# A minibinder at the acidic face of elongation factor 1-beta

An aspartate sits in a loop at the rim of a patch of valines and leucine, placing a negative charge right beside a greasy surface. It belongs to our target, elongation factor 1-beta from a Thermoplasmatota archaeon. Facing it is a helical minibinder of 86 residues. Nothing here has been made or tested, so every structure and binding effect is a prediction.

Target sequence: MSEVMMVYKVMPDGTESDLDHIKREIKKTVEKHGTFKGSSEEKVAFGLKAIVAKLVVPDEGGIVDKIEEELKGIEEVQSVSAEDVTLID

Starting binder: SPRPFDRLAELLRRSELYRPAFVRELREAARRGELDPRYADAIARIVEGGRGWRALRRVLDSLEGPNRRAVVYINYYAQREARAAR

Here is the predicted structure of the unmutated complex.
């Protein structure tokens, strides 16, 4: 079965959001589908950081939208966008 | 981490199977209103002509919002289509 590597950018609600909690919820969500490869913080604006998460999951129809929707459901998450979606061997 | 479109640009430049798959997905997305047809036309002209890869990078780098998101998905669907054709 083919796998897909995905990079999502997750924007918290505000500067006071618990980034470590959001990272843990991202990992938990991803691990329902495949392998969590890691996350990092990226400065977006004064005081605001985004979480950039990388994962590898089996390539199944609708998987990209399904994971995006689940990540949007995490508490204190304002938005989620797929930044890269790449098939891997 | 490489920029999201570095791999896309490489695939378009090097893979004869990927180019037609990408153009098909690009035009379909434009027809569905998911991608501005001016971007679709500009990108398709470069890819089908096999020339102007620097101009392609400038167009890809200029994508924002819904147009950028559309190209991320087009790339994914085109990769699936090209793999299935092997």
């Amino acid at each position: 079965m083919s796998e897909v590597m995905m990079v999502y950018k997750v924007m918290p609600d505000g500067t006071e959001s618990d980034l470590d909690h959001i990272k843990r919820e991202i990992k938990k969500t991803v691990e329902k589908h495949g392998t969590f490869k890691g996350s990092s913080e990226e400065k977006v604006a004064f005081g605001l950081k985004a979480i950039v998460a990388k994962l590898v999951v089996p390539d199944e129809g609708g998987i990209v939208d399904k994971i995006e929707e689940e990540l949007k459901g995490i508490e204190e998450v304002q938005s989620v966008s797929a930044e890269d979606v790449t098939l891997i061997d | 981490s490489p920029r999201p479109f570095d791999r896309l640009a490489e695939l378009l430049r090097r893979s004869e199977l990927y180019r037609p798959a990408f153009v098909r997905e690009l035009r379909e997305a434009a027809r569905r209103g998911e991608l501005d047809p001016r971007y679709a036309d500009a990108i398709a002209r470069i890819v089908e002509g096999g020339r102007g890869w620097r101009a392609l990078r400038r167009v890809l780098d200029s994508l924002e919002g819904p147009n950028r998101r559309a190209v991320v998905y087009i790339n994914y669907y085109a990769q699936r289509e090209a793999r299935a054709a092997r």

That aspartate is target D59, and the patch comprises target V4, V64, V85 and L87. The binder's helix 5 lies across both. Each step makes replacements in the reference, the best binder so far, and is judged against it.

## The far end of helix 5

Step 1. Binder Q79 lies against target L87 and hydrogen-bonds to its backbone. What does Q79F do?

Result: Predicted binding is weaker, and the model cannot place the binder reliably. A phenyl ring might suit a leucine neighbour, but it offers the backbone no hydrogen bond, which may explain the loss.

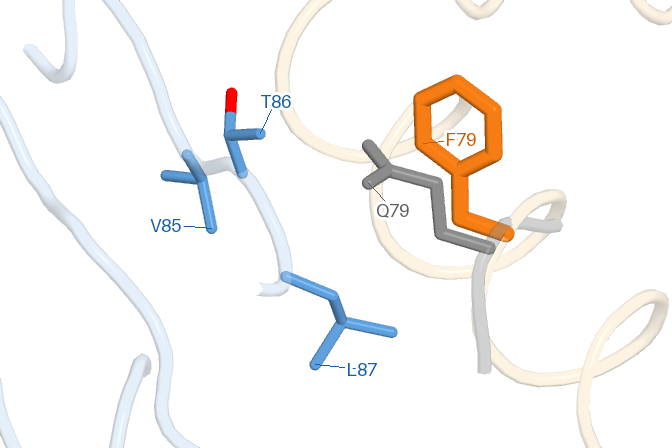
Q79F near target V85, T86 and L87, with the old side chain gray, the new one orange and target residues blue. Each close-up shows one of several predicted models, with close polar atoms joined by dashes; the description keeps to bonds found in a majority of the models.

Step 2. Binder R80 forms a salt bridge with target D59. What happens when R80E reverses its charge?

Result: Predicted affinity falls sharply, and the binding mode becomes uncertain. Two carboxylates would now face each other, probably turning attraction into repulsion.

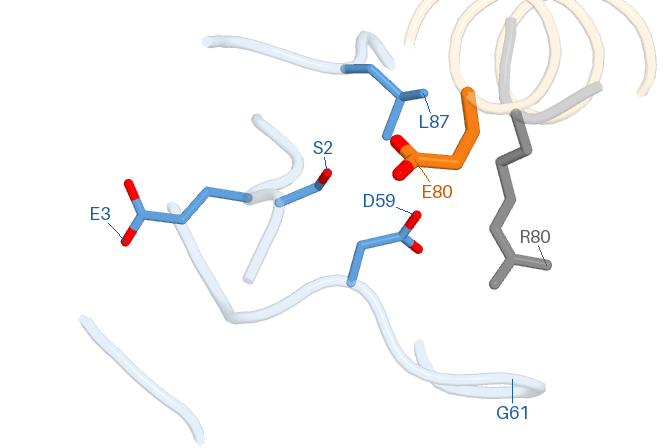
R80E laid onto the reference pose, near target S2, D59 and L87.

Step 3. Binder Y76 touches target V4, D59, V64, V85 and L87, and hydrogen-bonds to D59. How does Y76L compare?

Result: It is predicted to impair binding, leaving no dependable pose. Leucine is hydrophobic, but it probably covers less of the patch and has no hydroxyl for the aspartate. The starting design remains the reference.

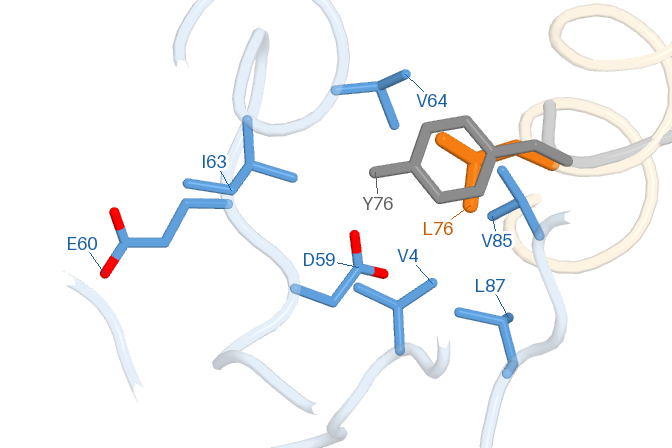
Y76L among target V4, D59, V64, V85 and L87.

## Helix 3 and the N-terminal loop

Step 4. Binder E48, in helix 3, makes no lasting contact with the target. Does E48R matter?

Result: Predicted binding is stronger, and E48R enters the reference. The arginine makes no steady contact either, although binder R68 now rests against target E83 and binder N75 hydrogen-bonds to the backbone of target V85. A more positive binder may suit this acidic surface from a distance.

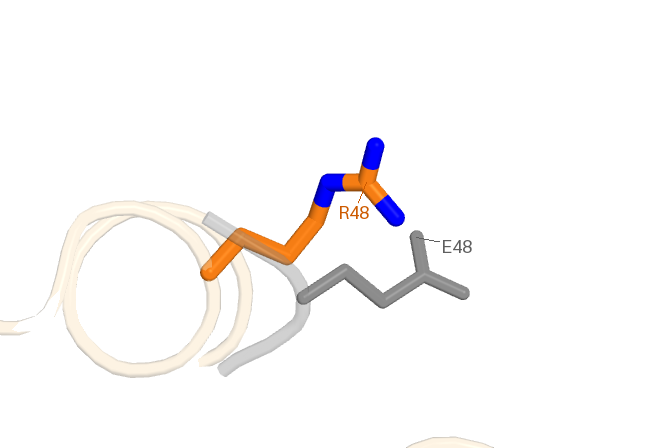
E48R, with no target residue close enough to draw.

Step 5. Binder F5, in the N-terminal loop, and A42, in helix 3, also lack steady target contacts. What follows from F5G with A42E?

Result: The pair is predicted to diminish binding. Neither new residue engages the target, and binder R7 gains a salt bridge with target D84, so the contacts do not explain the decline.

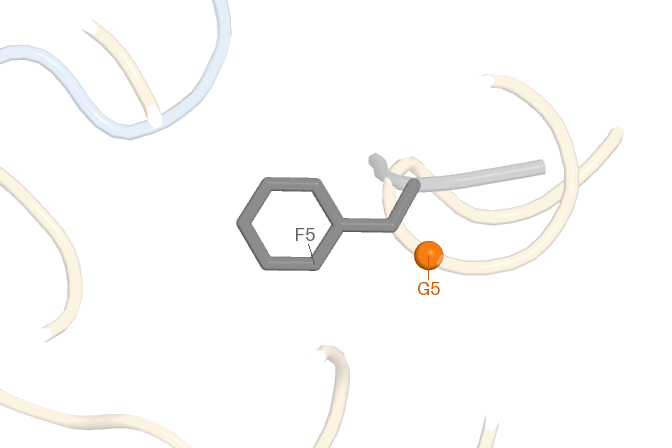
F5G from the paired replacement, with no target residue close enough to draw.

Step 6. And F5G alone, at that same position off the interface?

Result: Predicted affinity falls, so F5G is enough to cause a loss. Binder R7 again pairs with target D84, while binder N75 loses its backbone hydrogen bond. Perhaps the phenylalanine steadies the binder's own structure, which a flexible glycine would loosen.

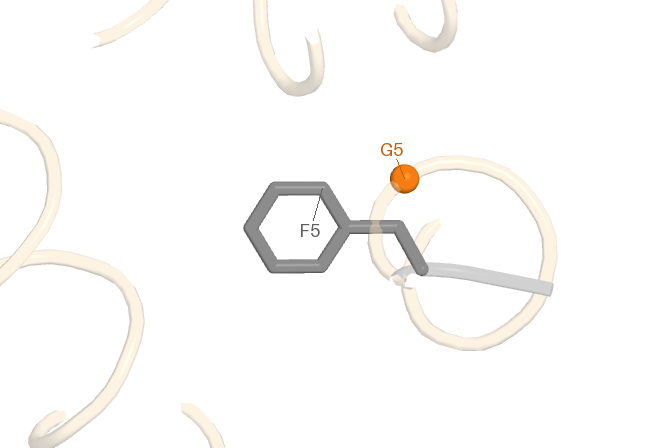
F5G alone, with no target residue near enough to show.

## Helix 5 along the strand and its acidic flanks

Step 7. Binder N75 hydrogen-bonds to the backbone of target V85. What does N75R bring to this spot?

Result: Predicted binding is much weaker, with no trustworthy placement of the binder. Arginine may be too long to fit where helix meets strand, however well its charge suits the target overall.

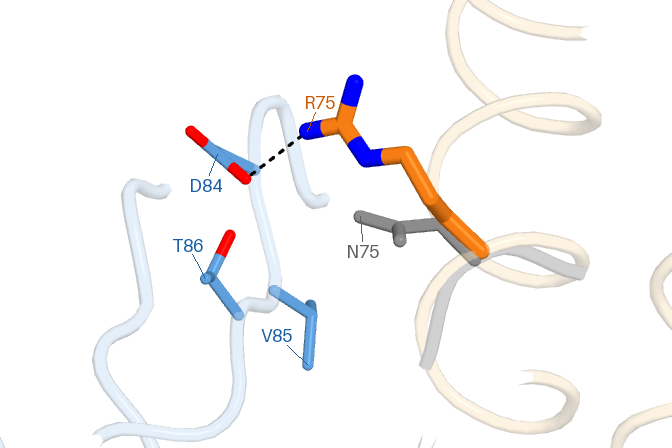
N75R beside target D84, V85 and T86.

Step 8. In the current reference, binder Y76 contacts target V4, V64 and V85 and hydrogen-bonds to target D59. How does Y76R fare?

Result: Predicted affinity falls steeply, and the pose is in doubt. Arginine could in principle pair with the aspartate, but burying its charge among valines is probably costly.

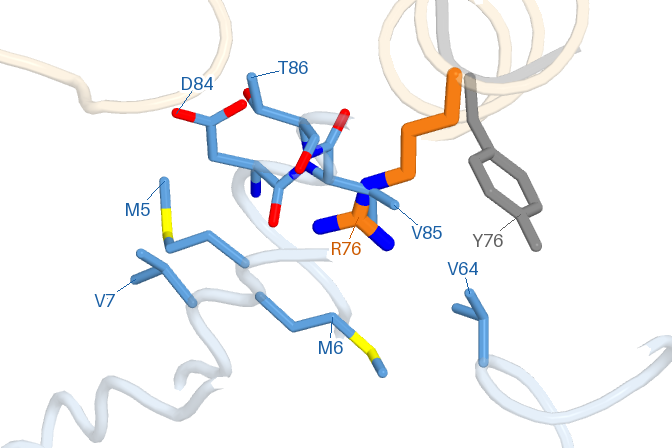
Y76R laid onto the reference pose, near target V64, D84, V85 and T86.

Step 9. Binder R69 forms salt bridges with target D65 and E68. Binder R83 pairs with target D89, touches L87 and hydrogen-bonds to S2. What do R69E and R83L do together?

Result: They are predicted to impair binding severely, and no reliable complex emerges. Both remove a positive charge near target carboxylates, and R69E adds likely repulsion, but their shares cannot be separated.

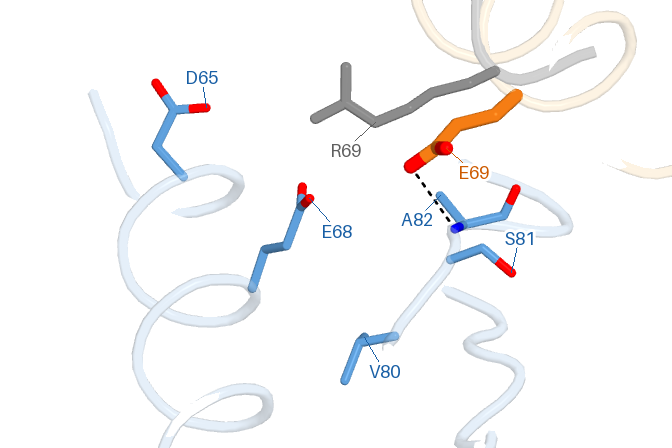
R69E near target D65, E68, S81 and A82.

Step 10. Binder Y73 lies against target V64 and D65 and hydrogen-bonds to D65 and E68, while binder Y76 spans the valines and target D59. What comes of Y73F with Y76I?

Result: Predicted binding is far weaker, and the binder's position is unresolved. Losing the ring at 76 is a plausible cause, given step 3, though Y73F may contribute.

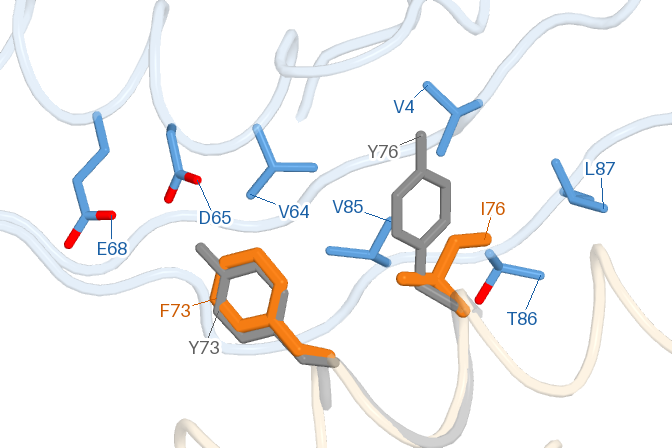
Y73F and Y76I near target V4, V64, D65, E68 and V85.

Step 11. Binder P4 only grazes target E83, whereas binder V72 sits against the target strand from A82 to V85. What about P4V with V72Y?

Result: Predicted affinity falls a long way, without a credible pose. A tyrosine at 72 could wedge the helix off the strand, although an effect of P4V cannot be excluded.

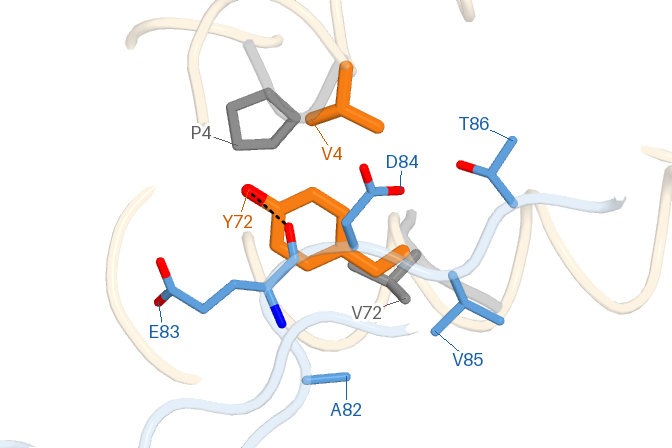
V72Y and P4V beside the target strand from A82 to T86.

Step 12. Binder R69 pairs with target D65 and E68, and binder R80 with target D59. What is the effect of R69F with R80K?

Result: The combination is predicted to diminish binding greatly. Binder K80 keeps the D59 salt bridge and touches target L87, while binder F69 gives up its salt bridges and rests on target S81. Binder Y73 and N75 also lose their hydrogen bonds to target D65 and V85, respectively. The missing charge at 69 is the likelier cause, though it is not isolated.

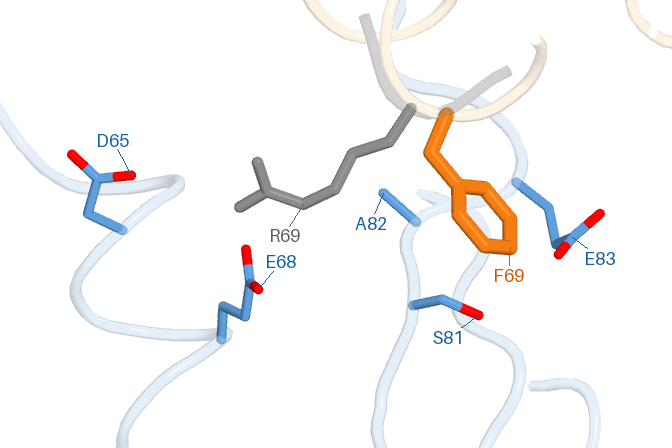
R69F near target D65, E68, S81 and A82.

Step 13. Binder Y73 contacts target V64, D65 and E68, and binder R80 pairs with target D59. Where do Y73W and R80E lead?

Result: Predicted binding is much weaker, and the model finds no convincing arrangement. R80E alone already causes a large loss, so we learn little about the tryptophan.

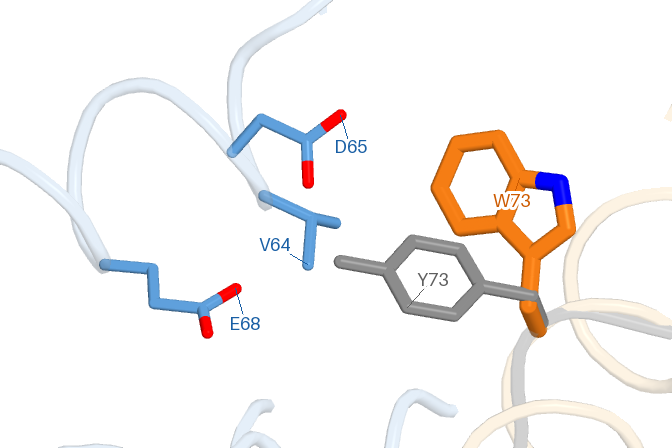
Y73W laid onto the reference pose, near target V64, D65 and E68.

Step 14. Binder R68 meets target E83 through packing, a salt bridge and a backbone hydrogen bond, next to binder R69 and its target partners D65 and E68. What do R68P and R69N do?

Result: Predicted affinity falls heavily, and the docking is uncertain. Both positive charges disappear, and proline may also distort the helix, so several causes are possible. The reference is still the design from step 4.

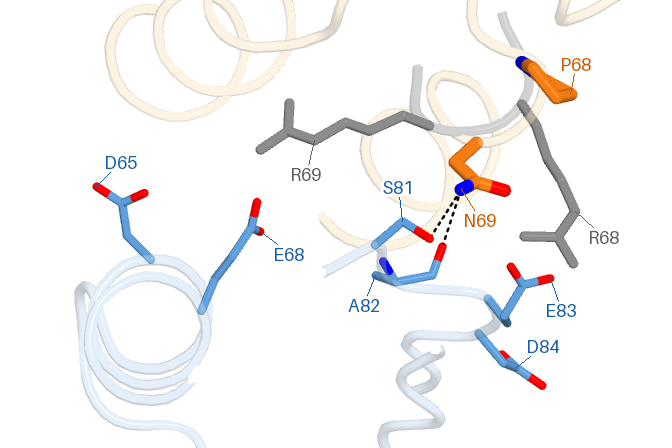
R68P and R69N near target D65, E68, E83 and D84.

## Helix 5 over the valines

Step 15. Binder V72 nestles against target A82, E83, D84 and V85. How much difference does V72L make?

Result: It is predicted to impair binding greatly. The leucine still touches target A82 to D84 but no longer V85, and binder N75 and Q79 lose their backbone hydrogen bonds to the strand. New contacts, such as binder Y73 with target V85, do not compensate. As with tyrosine in step 11, extra bulk here probably pushes the helix out of place.

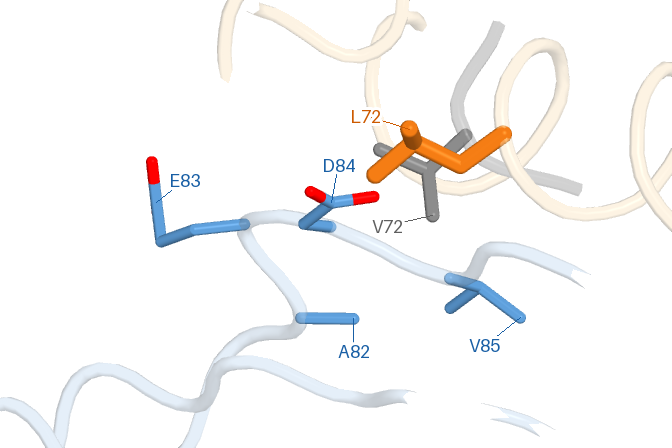
V72L against target A82, E83, D84 and V85.

Step 16. Binder R7 leans on target T86, and binder Y76 covers the valines beside target D59. What happens with R7N and Y76N?

Result: Predicted binding is far weaker, and no pose can be trusted. A small polar asparagine would leave the hydrophobic patch poorly covered, in keeping with the other replacements at 76. The part played by R7N is unknown.

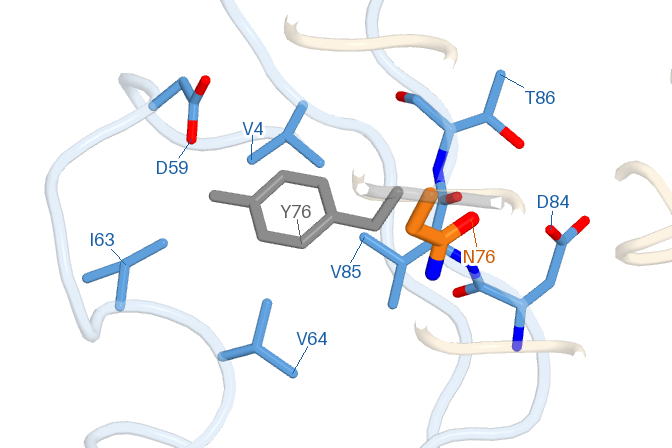
Y76N laid onto the reference pose, near target V4, D59, V64 and V85.

Step 17. Binder Y76 offers its ring to the valines and its hydroxyl to target D59, while binder R83 contacts target S2, L87 and D89. How do Y76F and R83K compare?

Result: Predicted affinity falls. Binder K83 keeps the arginine's contacts, and binder F76 covers target V4, V64, V85 and L87 but loses D59. Binder R7, Y73 and N75 also lose contacts. The ring seems enough to seat the helix, with the hydroxyl adding to its grip, although R83K may share in the loss.

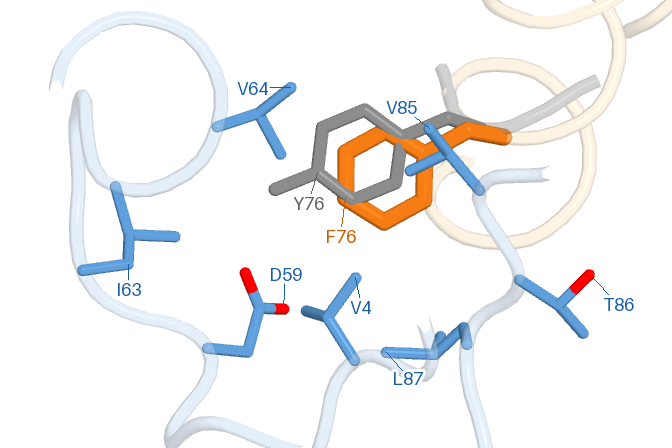
Y76F among target V4, D59, V64, V85 and L87.

Step 18. Binder Y73 touches target V64 and hydrogen-bonds to target D65 and E68, while binder I74 has no steady target contact. What do Y73L and I74A do?

Result: Together they are predicted to boost binding greatly, and both join the reference. Binder L73 keeps only the V64 contact, and A74 stays clear of the target. Binder P2 now lies against target M5 and T86, and binder R68 shifts its salt bridge from target E83 to D84. Binder R7 and N75 let go of the strand. A compact hydrophobic side chain at 73 may let the binder settle better, but the credit cannot be divided between the replacements.

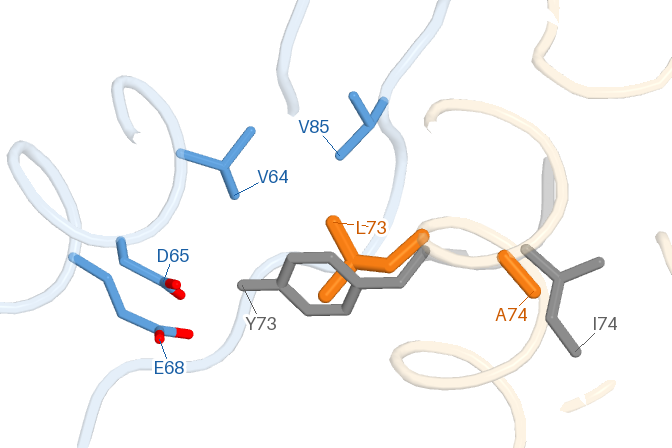
Y73L and I74A near target V64, D65, E68 and V85.

Step 19. Binder L73 rests on target V64. What does L73A change?

Result: Predicted binding is much weaker. Alanine makes no steady target contact, binder P2 loses target M5 and T86, and binder R68 returns to its salt bridge with target E83. Binder R7 and R69 pick up contacts with target T86 and A82, but these do not make up the loss. Position 73 apparently needs enough hydrophobic reach to meet V64.

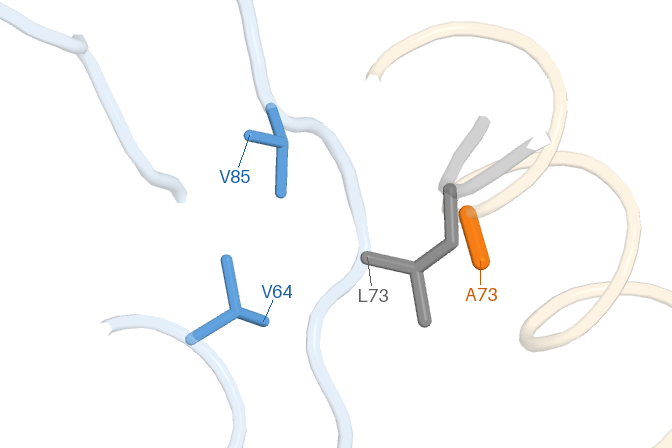
L73A near target V64 and V85.

## What this target wants from a binder

The best design is the reference from step 18, carrying E48R, Y73L and I74A. Its predicted binding is much stronger than that of the start, and its interface is modelled with confidence.

Final binder: SPRPFDRLAELLRRSELYRPAFVRELREAARRGELDPRYADAIARIVRGGRGWRALRRVLDSLEGPNRRAVVLANYYAQREARAAR

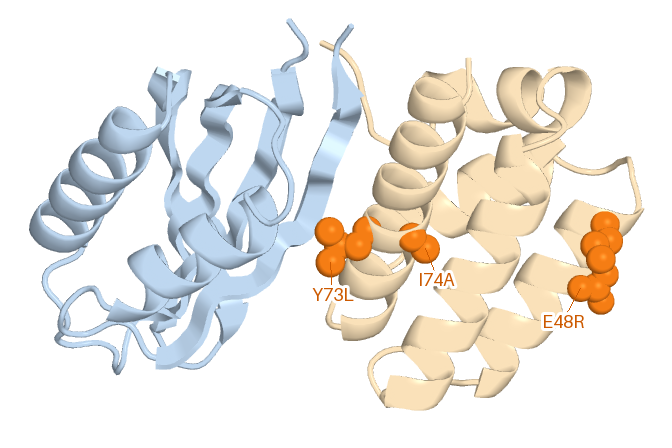
The final complex, with the target pale blue, the binder pale orange and the side chains that differ from the start as orange spheres.

The predictions favor a closely fitted hydrophobic core on helix 5. Binder position 76 does best as tyrosine, with its ring over target V4, V64, V85 and L87 and its hydroxyl at D59. Position 72 suits a small valine against the strand. Position 73 suits leucine against target V64, at least alongside alanine at 74, and can do without the original tyrosine's hydrogen bonds.

Around that core, the predictions favor positive charge. In the final model, binder R68 pairs with target D84, R69 with target D65 and E68, and R80 and R83 with target D59. Of these, only R80 is replaced on its own. Away from the target, arginine at binder position 48 is favored over glutamate, and phenylalanine at 5 over glycine.

They disfavor acidic side chains facing the target's carboxylates, a charged or non-aromatic residue at binder position 76, alanine at 73, and bulkier residues at 72, 75 or 79, where the helix runs close to the target's strand.